# A minibinder against a helical face of a DUF1832 protein

One target leucine stood out at this site, lying where a phenylalanine, a leucine and a valine of the starting binder converged. The target was a DUF1832 domain-containing protein from Bacillales, and the binder was a helical minibinder of 74 residues. All structures and all shifts in binding were computed, and none was checked by experiment.

Target sequence: MSNRKRNLSGSGKEILESLCDALEIERPLALKIALAKGITQGVKNEGLEQFKDNKDKWTIGEGLIKDKDYILFKHLIINEQNQALNDDEVSDFFLLYIEVGLRVIKRNLTDQTSLEDFRIKILQ

Starting binder: DEDEETAFIIFESFYKSNEERRELLLKVLEELAEEKDDPFYKFALEAYKEIEENGGKDMYEIFKKHFRELEEAQ

The two are predicted to dock like this:
């Protein structure tokens, strides 16, 4: 595990809180949903610099994703990137995919007219 | 409970996305089922295979069945 702090952008935090409220779930599950959506969306040549909103940023706590889930997501990321990654790189990609996935979720939120439609679309 | 819910969310997200993402998930499950002693990955792989054989239908029911089998095996 890297020693560097990983900060979710202020706008990312707002989307995460909206997701938690909309689905009536806690942050650990909401983060996993965002991560899954980010990995399915994919990231090619972009990095964390596109998420520079420092207002009300939030430090992601260690241990929010349990070991079994961490191993699964790590392997999904390594295979999606198709290259070897050290611990620092894996941690950076976790954050990047979460940030990307939150924007995918936000797009779905703004396209829906009811909470029920949103739940169906997100869980598809 | 959390493990089942997480596994289903990951599987559904990848399976319904596109063929490349389904293949990515399958490859990772095969690797982990071989590399790790935790039976979770083997049961997840078997759930994936049954869902494929069923044309992608009844995904939640099939996952629940395999997770019950995992619980009974422990």
């Amino acid at each position: 595990m890297s020693n560097r702090k990983r900060n979710l952008s202020g706008s990312g935090k707002e989307i995460l809180e909206s997701l938690c409220d909309a689905l009536e779930i806690e942050r650990p599950l909401a983060l996993k949903i965002a991560l899954a959506k980010g990995i399915t969306q994919g990231v090619k040549n972009e990095g964390l610099e596109q998420f520079k909103d420092n207002k009300d940023k939030w430090t992601i706590g260690e241990g929010l994703i349990k070991d079994k889930d961490y191993i699964l997501f790590k392997h999904l990321i390594i295979n999606e990137q198709n290259q070897a990654l050290n611990d620092d790189e894996v941690s950076d990609f976790f954050l990047l995919y979460i940030e990307v996935g939150l924007r995918v979720i936000k797009r779905n939120l703004t396209d829906q007219t009811s909470l029920e439609d949103f739940r169906i679309k997100i869980l598809q | 409970d959390e493990d089942e819910e997480t596994a289903f969310i990951i599987f559904e997200s990848f399976y319904k996305s596109n063929e490349e993402r389904r293949e990515l998930l399958l490859k990772v499950l095969e690797e982990l089922a071989e590399e790790k002693d935790d039976p979770f990955y083997k049961f997840a792989l078997e759930a994936y295979k049954e869902i494929e054989e069923n044309g992608g239908k009844d995904m939640y029911e099939i996952f629940k069945k395999h997770f019950r089998e995992l619980e009974e095996a422990q």

That leucine, target L76, met binder F14 from helix 1 and L24 and V28 from helix 2. On one side, binder R21 formed a salt bridge with target E80. On the other, binder F40 and Y41 from helix 3 met target K68. Each step made substitutions in the working design, the best binder up to that point.

## The central patch and its charged borders

The K27H+F40E variant was predicted to be a far weaker binder than the starting design. Binder H27 kept the hydrogen bond to target N79 but lost the packing, while binder E40 added a salt bridge to target K68. Binder L32 also lost target I71. The new charge pair apparently could not compensate for poorer packing.

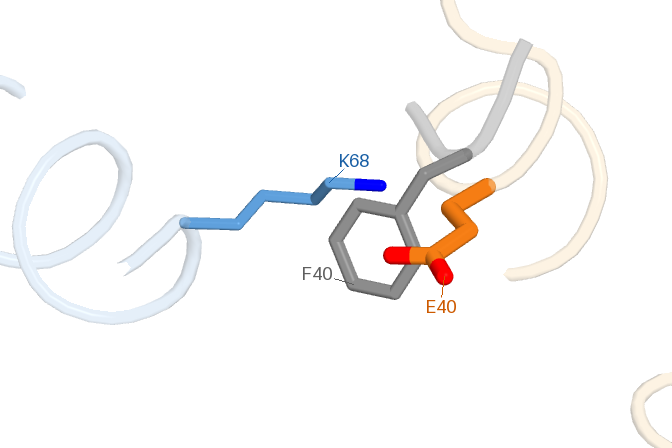
Binder F40E beside target K68, with the old side chain gray, the new one orange and the target's residues blue. Dashes in these pictures mark polar contacts in a single prediction; the text counts only contacts that most of the models share.

For E2Y+I9M, both in helix 1, predicted binding deteriorated. Binder Y2 hydrogen-bonded to target D69, where the glutamate had only grazed the target, and M9 reached target L123 as well as I33. However, binder D3 lost its salt bridge to target K66 and binder T6 shifted from target K32 to L29, which may have outweighed the gains.

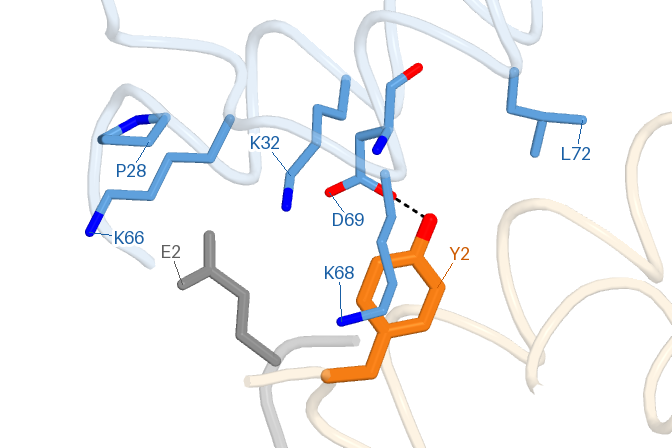
Binder E2Y with target P28, K32, K66, K68, D69 and L72.

With L25V+V28H, the binder was expected to bind far less readily. Binder V28 had rested against target H75, L76 and N79, with binder L25 at the fringe of that patch. The variant could not be placed reliably, so a poor fit for the larger, more polar histidine was only an inference.

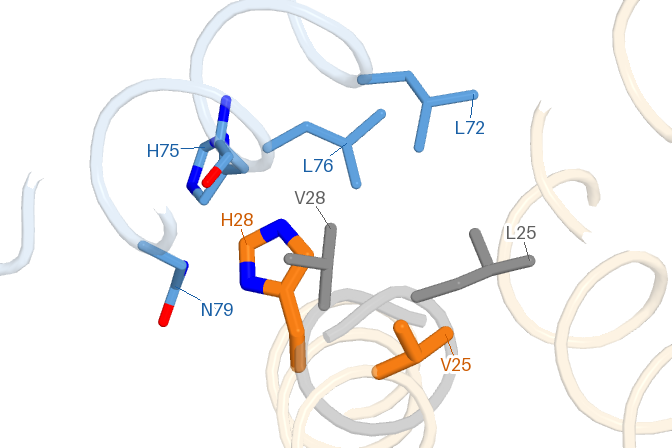
Binder V28H and L25V laid onto the earlier pose, with target L72, H75, L76 and N79.

Here R21P+Y41R sharply lowered predicted binding and left no dependable complex. Proline could supply neither arginine's salt bridge to target E80 nor its hydrogen bonds to the backbone of target I39 and T40, and it may have distorted helix 2. The replaced tyrosine had bonded to the backbone of target K68.

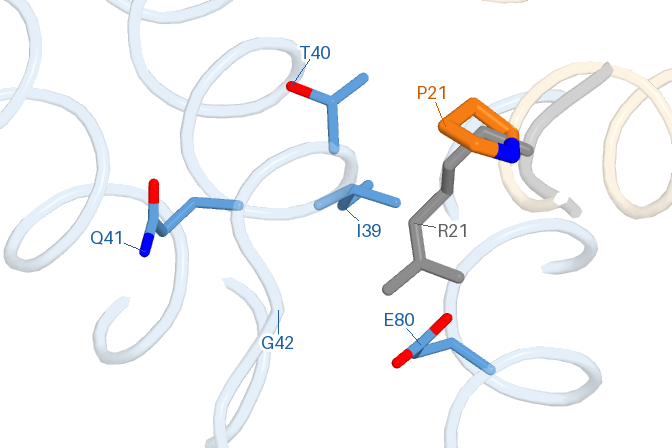
Binder R21P with target I39, T40, Q41, G42 and E80.

The S17N+V28N variant was modelled as a much weaker binder, with an uncertain position on the target. Binder S17, in helix 1, had lain against target T40. Asparagine may have crowded that spot, or been too polar to replace valine beside target L76.

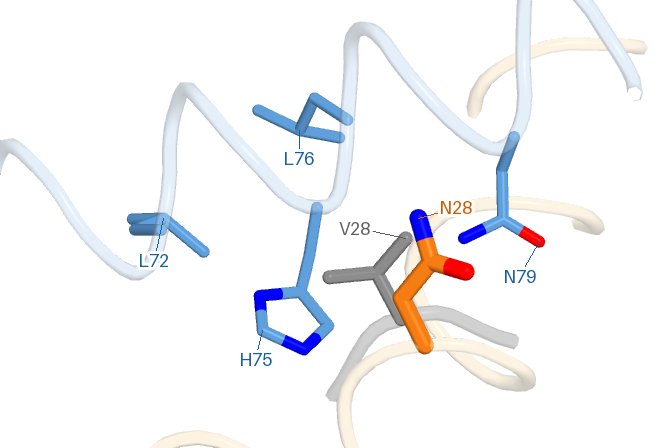
Binder V28N laid onto the earlier pose, with target L72, H75, L76 and N79.

For E2H+R21Y, computed binding fell relative to the working design. Binder H2 found no lasting contact. Y21 still lay against target T40 and E80 and bonded to the backbone of target I39, but the salt bridge and the bond to the target T40 backbone were gone. This suggested that positive charge mattered there.

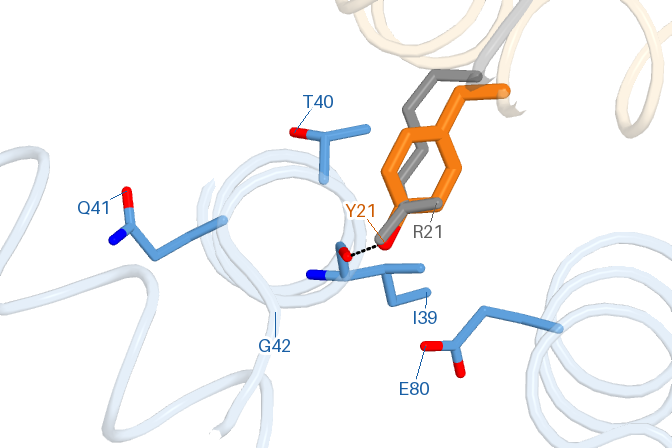
Binder R21Y with target I39, T40, Q41, G42 and E80.

Carrying R21E+F40V, the binder was predicted to engage the target far less readily, and no trustworthy arrangement emerged. In the earlier geometry, binder E21 would have faced the like charge of target E80, and valine would have offered target K68 less surface than phenylalanine had.

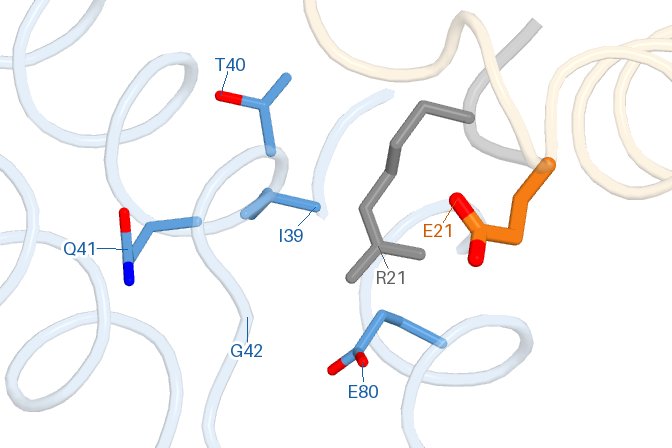
Binder R21E laid onto the earlier pose, with target I39, T40, Q41, G42 and E80.

Here F14T+F40E greatly reduced modelled binding. The ring of binder F14 had covered target I39, T40 and L76, a span too wide for threonine. Losing both aromatic side chains plausibly removed important packing, but the complex was too uncertain to show it.

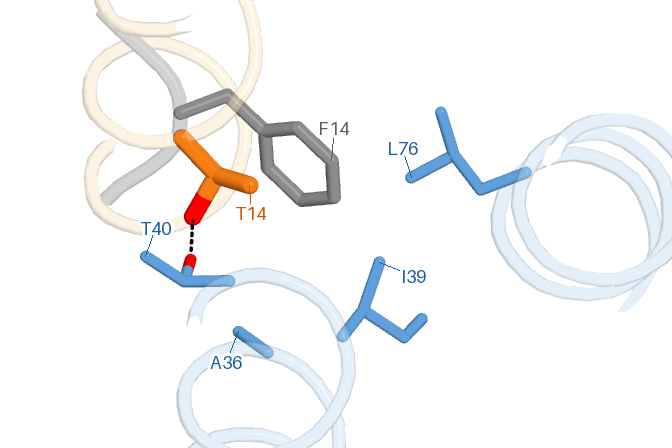
Binder F14T with target A36, I39, T40 and L76.

## The target's C-terminus and neighboring helices

The E12K+S13T variant was a stronger predicted binder and became the working design. In helix 1, binder E12 had only brushed target L123, whereas K12 hydrogen-bonded to the backbone of target K121 and Q124. Lysine can donate to backbone carbonyls, which glutamate ordinarily cannot. Binder T13, a methyl group larger than serine, settled against target A36 and K37. Either substitution could have supplied the gain.

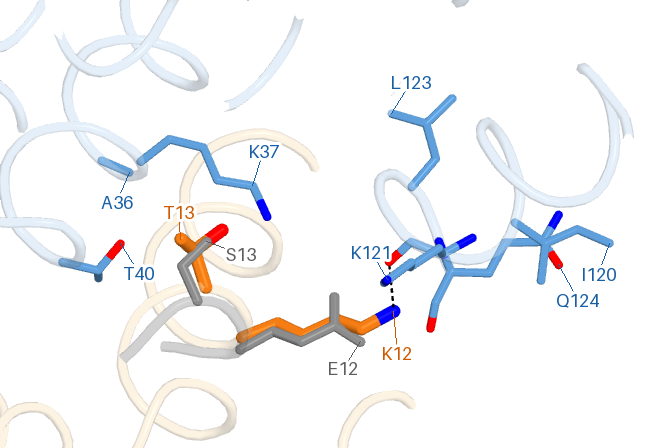
Binder E12K and S13T with target A36, K37, T40, I120, K121, L123 and Q124.

For K12E+K27M, predicted binding declined against the new working design. Restoring glutamate removed the bonds to the target's C-terminal backbone, and binder M27 touched target N79 without hydrogen-bonding to it. This fitted a useful role for binder K12 but did not isolate it.

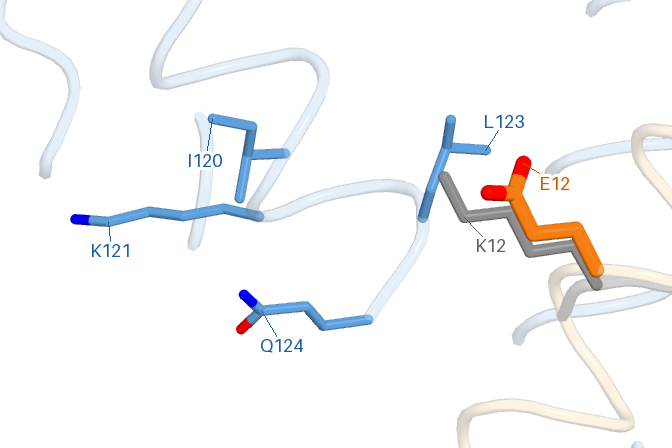
Binder K12E with target I120, K121, L123 and Q124.

With S17A+E31Q, the binder was expected to bind about as before, and neither substitution was kept. Binder A17 still met target T40, and Q31 in helix 2 preserved the hydrogen bond to target N79. Neither the serine hydroxyl nor the glutamate charge appeared essential.

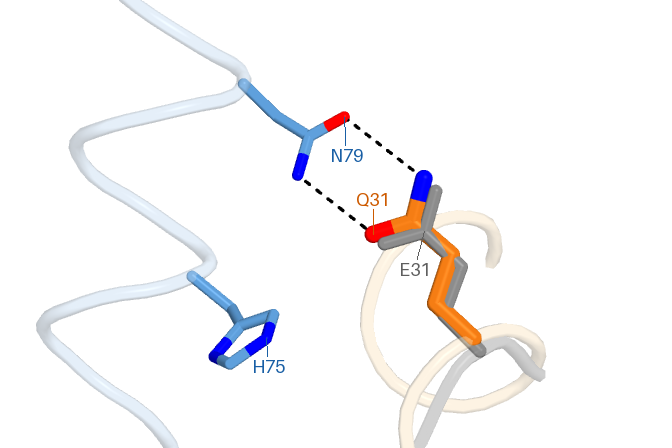
Binder E31Q with target H75 and N79.

Here L25I+D38P lowered computed binding steeply. Binder I25 made firmer contact with target L76, but loop residue 38 lost its faint contact with target K68. Binder K27 also let go of target N79, and binder I9 of target L29. The changed branching or the rigid proline may have shifted the helices.

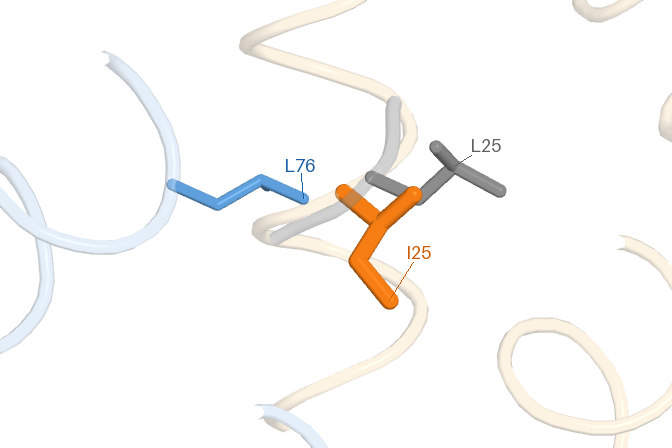
Binder L25I beside target L76.

The T6K+V28T variant was predicted to be a weaker binder. Binder K6 kept target L29 but lost target K32, possibly through charge repulsion. Binder T28, shaped much like valine, stayed against target H75 and L76 and hydrogen-bonded to target N79, while binder K27 lost its own bond to that residue.

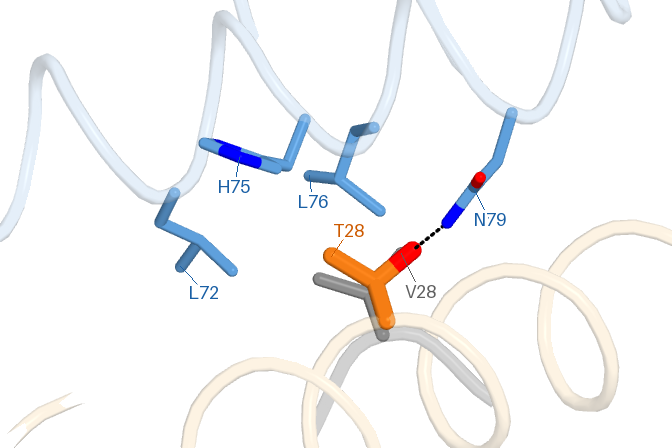
Binder V28T with target L72, H75, L76 and N79.

## Along binder helix 1 and into helix 2

For D3Y+R21K, predicted binding improved, and both substitutions joined the working design. Binder D3 had by then no stable contact, whereas Y3 lay along target K66, K68 and D69 and hydrogen-bonded to target D67. Binder K21 gave up arginine's backbone bonds but kept the contact with target T40 and the salt bridge to target E80. Added surface with the charge pair intact was a plausible explanation, as was a new salt bridge from binder E2 to target K32.

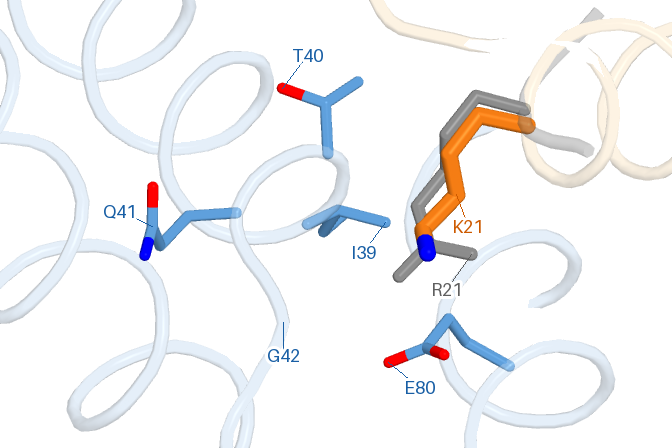
Binder R21K with target I39, T40, Q41, G42 and E80.

Bearing F14R+F40D, the binder was computed to bind far less readily and had no credible placement. Binder F14 had been lying against target A36, I39, T40 and L76, a largely nonpolar surface where a charge would probably be costly. Aspartate also removed the ring beside target K68.

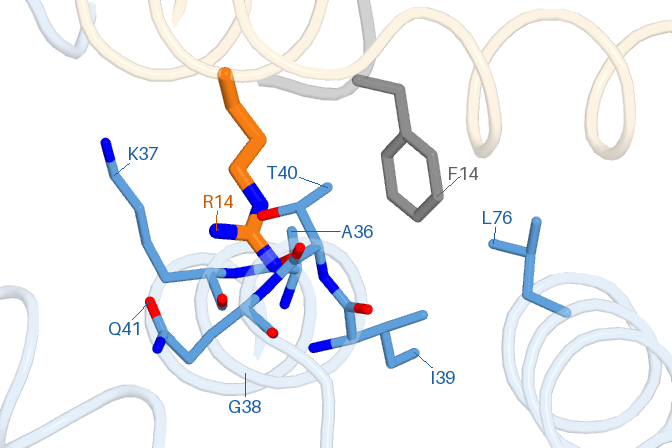
Binder F14R laid onto the earlier pose, with target A36 through Q41 and L76.

Here Y3E+I10V kept predicted binding about steady and was not carried forward. Binder E3 retained only the contact with target K68, while the smaller V10 still reached target L72 and F73. The tyrosine's wider contacts thus seemed dispensable, at least in this pairing.

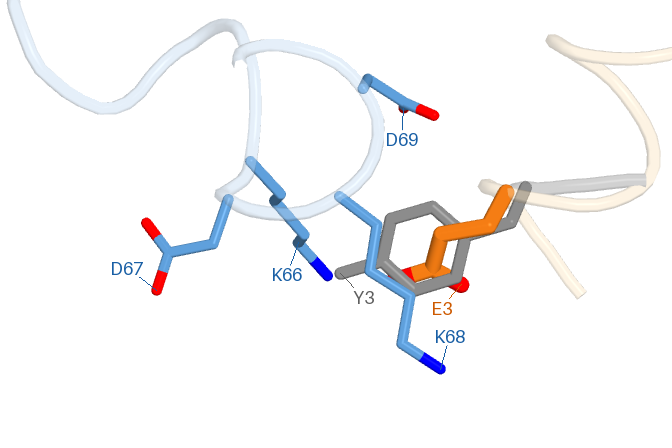
Binder Y3E with target K66, D67, K68 and D69.

The E5L+T6N variant was modelled as a weaker binder. Binder T6 had hydrogen-bonded to target K32 and D69 and touched target F73, but N6 met only target L29, which binder position 5 no longer reached. The salt bridge from binder E2 to target K32 also vanished. Loss of this polar network was a likely cause.

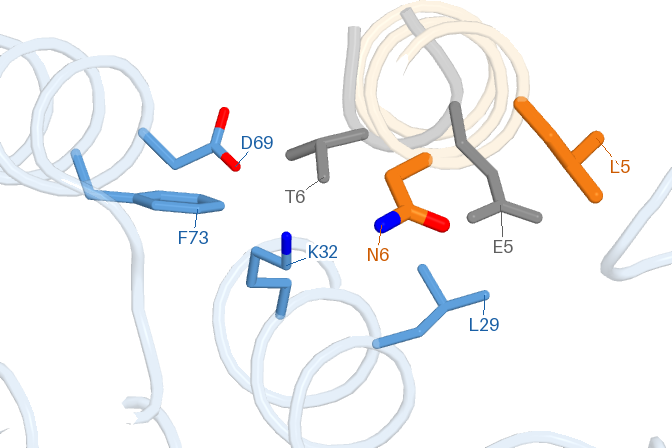
Binder T6N and E5L with target L29, K32, D69 and F73.

For T13F+L32T, predicted binding was essentially unchanged, and the working design stood. Binder F13 gained target I33 and I122 while leaving target T40. In helix 2, binder T32 kept target H75 but lost target I71 and L72. A hydrophobic gain in one place may have offset a loss in the other.

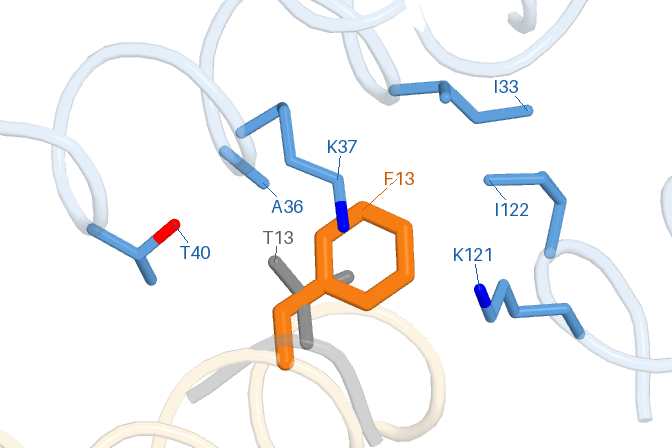
Binder T13F with target I33, A36, K37, T40, K121 and I122.

With E5L+L25K, the binder was expected to bind much less readily, and its position could not be established. Binder E5 had contacted target L29, and L25 had scarcely reached target L76, so the contacts did not explain so large a drop. Lysine may have disturbed the binder's own packing.

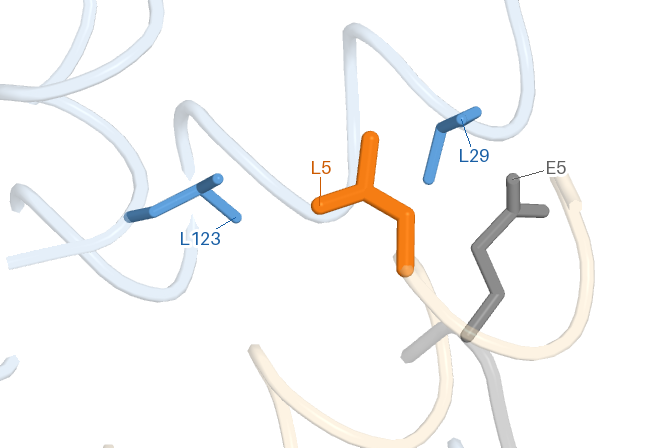
Binder E5L with target L29 and L123.

## The whole interface

The best design overall carried D3Y+E12K+S13T+R21K. It was predicted to bind far better than the start, with a confidently modelled interface.

Final binder: DEYEETAFIIFKTFYKSNEEKRELLLKVLEELAEEKDDPFYKFALEAYKEIEENGGKDMYEIFKKHFRELEEAQ

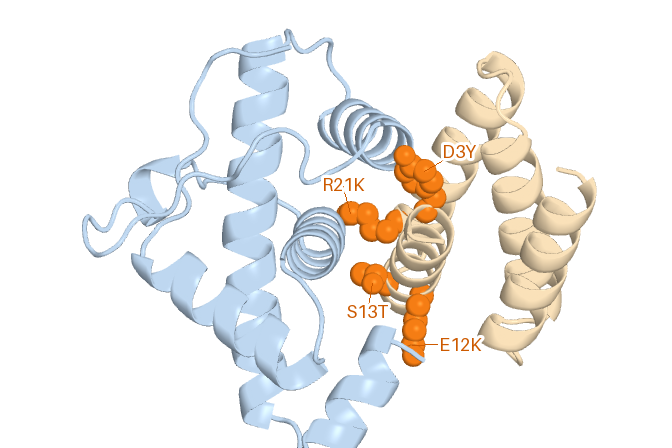
The final complex, with the target pale blue, the binder pale orange and the side chains that differ from the start as orange spheres.

Because substitutions came in pairs, preferences at single positions remained inferences. The predictions favored a hydrophobic center, with binder F14 over target A36, I39, T40 and L76, a small nonpolar V28 against target H75 and L76, and isoleucine or valine at binder position 10 against target L72 and F73. They also favored keeping binder F40 beside target K68, and binder L25 despite its slight contact.

Around that center, they favored a positive side chain at binder position 21 for target E80, threonine at 6 for target K32 and D69, and lysine at 27 for target N79. Binder K12, bonding to the target's C-terminal backbone, was favored together with a side chain at 13 able to pack against target A36 and K37. Binder positions 3, 17, 31 and 32 tolerated some change.

The predictions disfavored variants with polar or charged residues at binder positions 14 and 28, acidic or small residues at 40, any tested replacement of L25, loss of the positive charge at 21, or proline at 21 or 38. An added salt bridge or hydrogen bond was no guarantee of better predicted binding when established contacts were lost in exchange.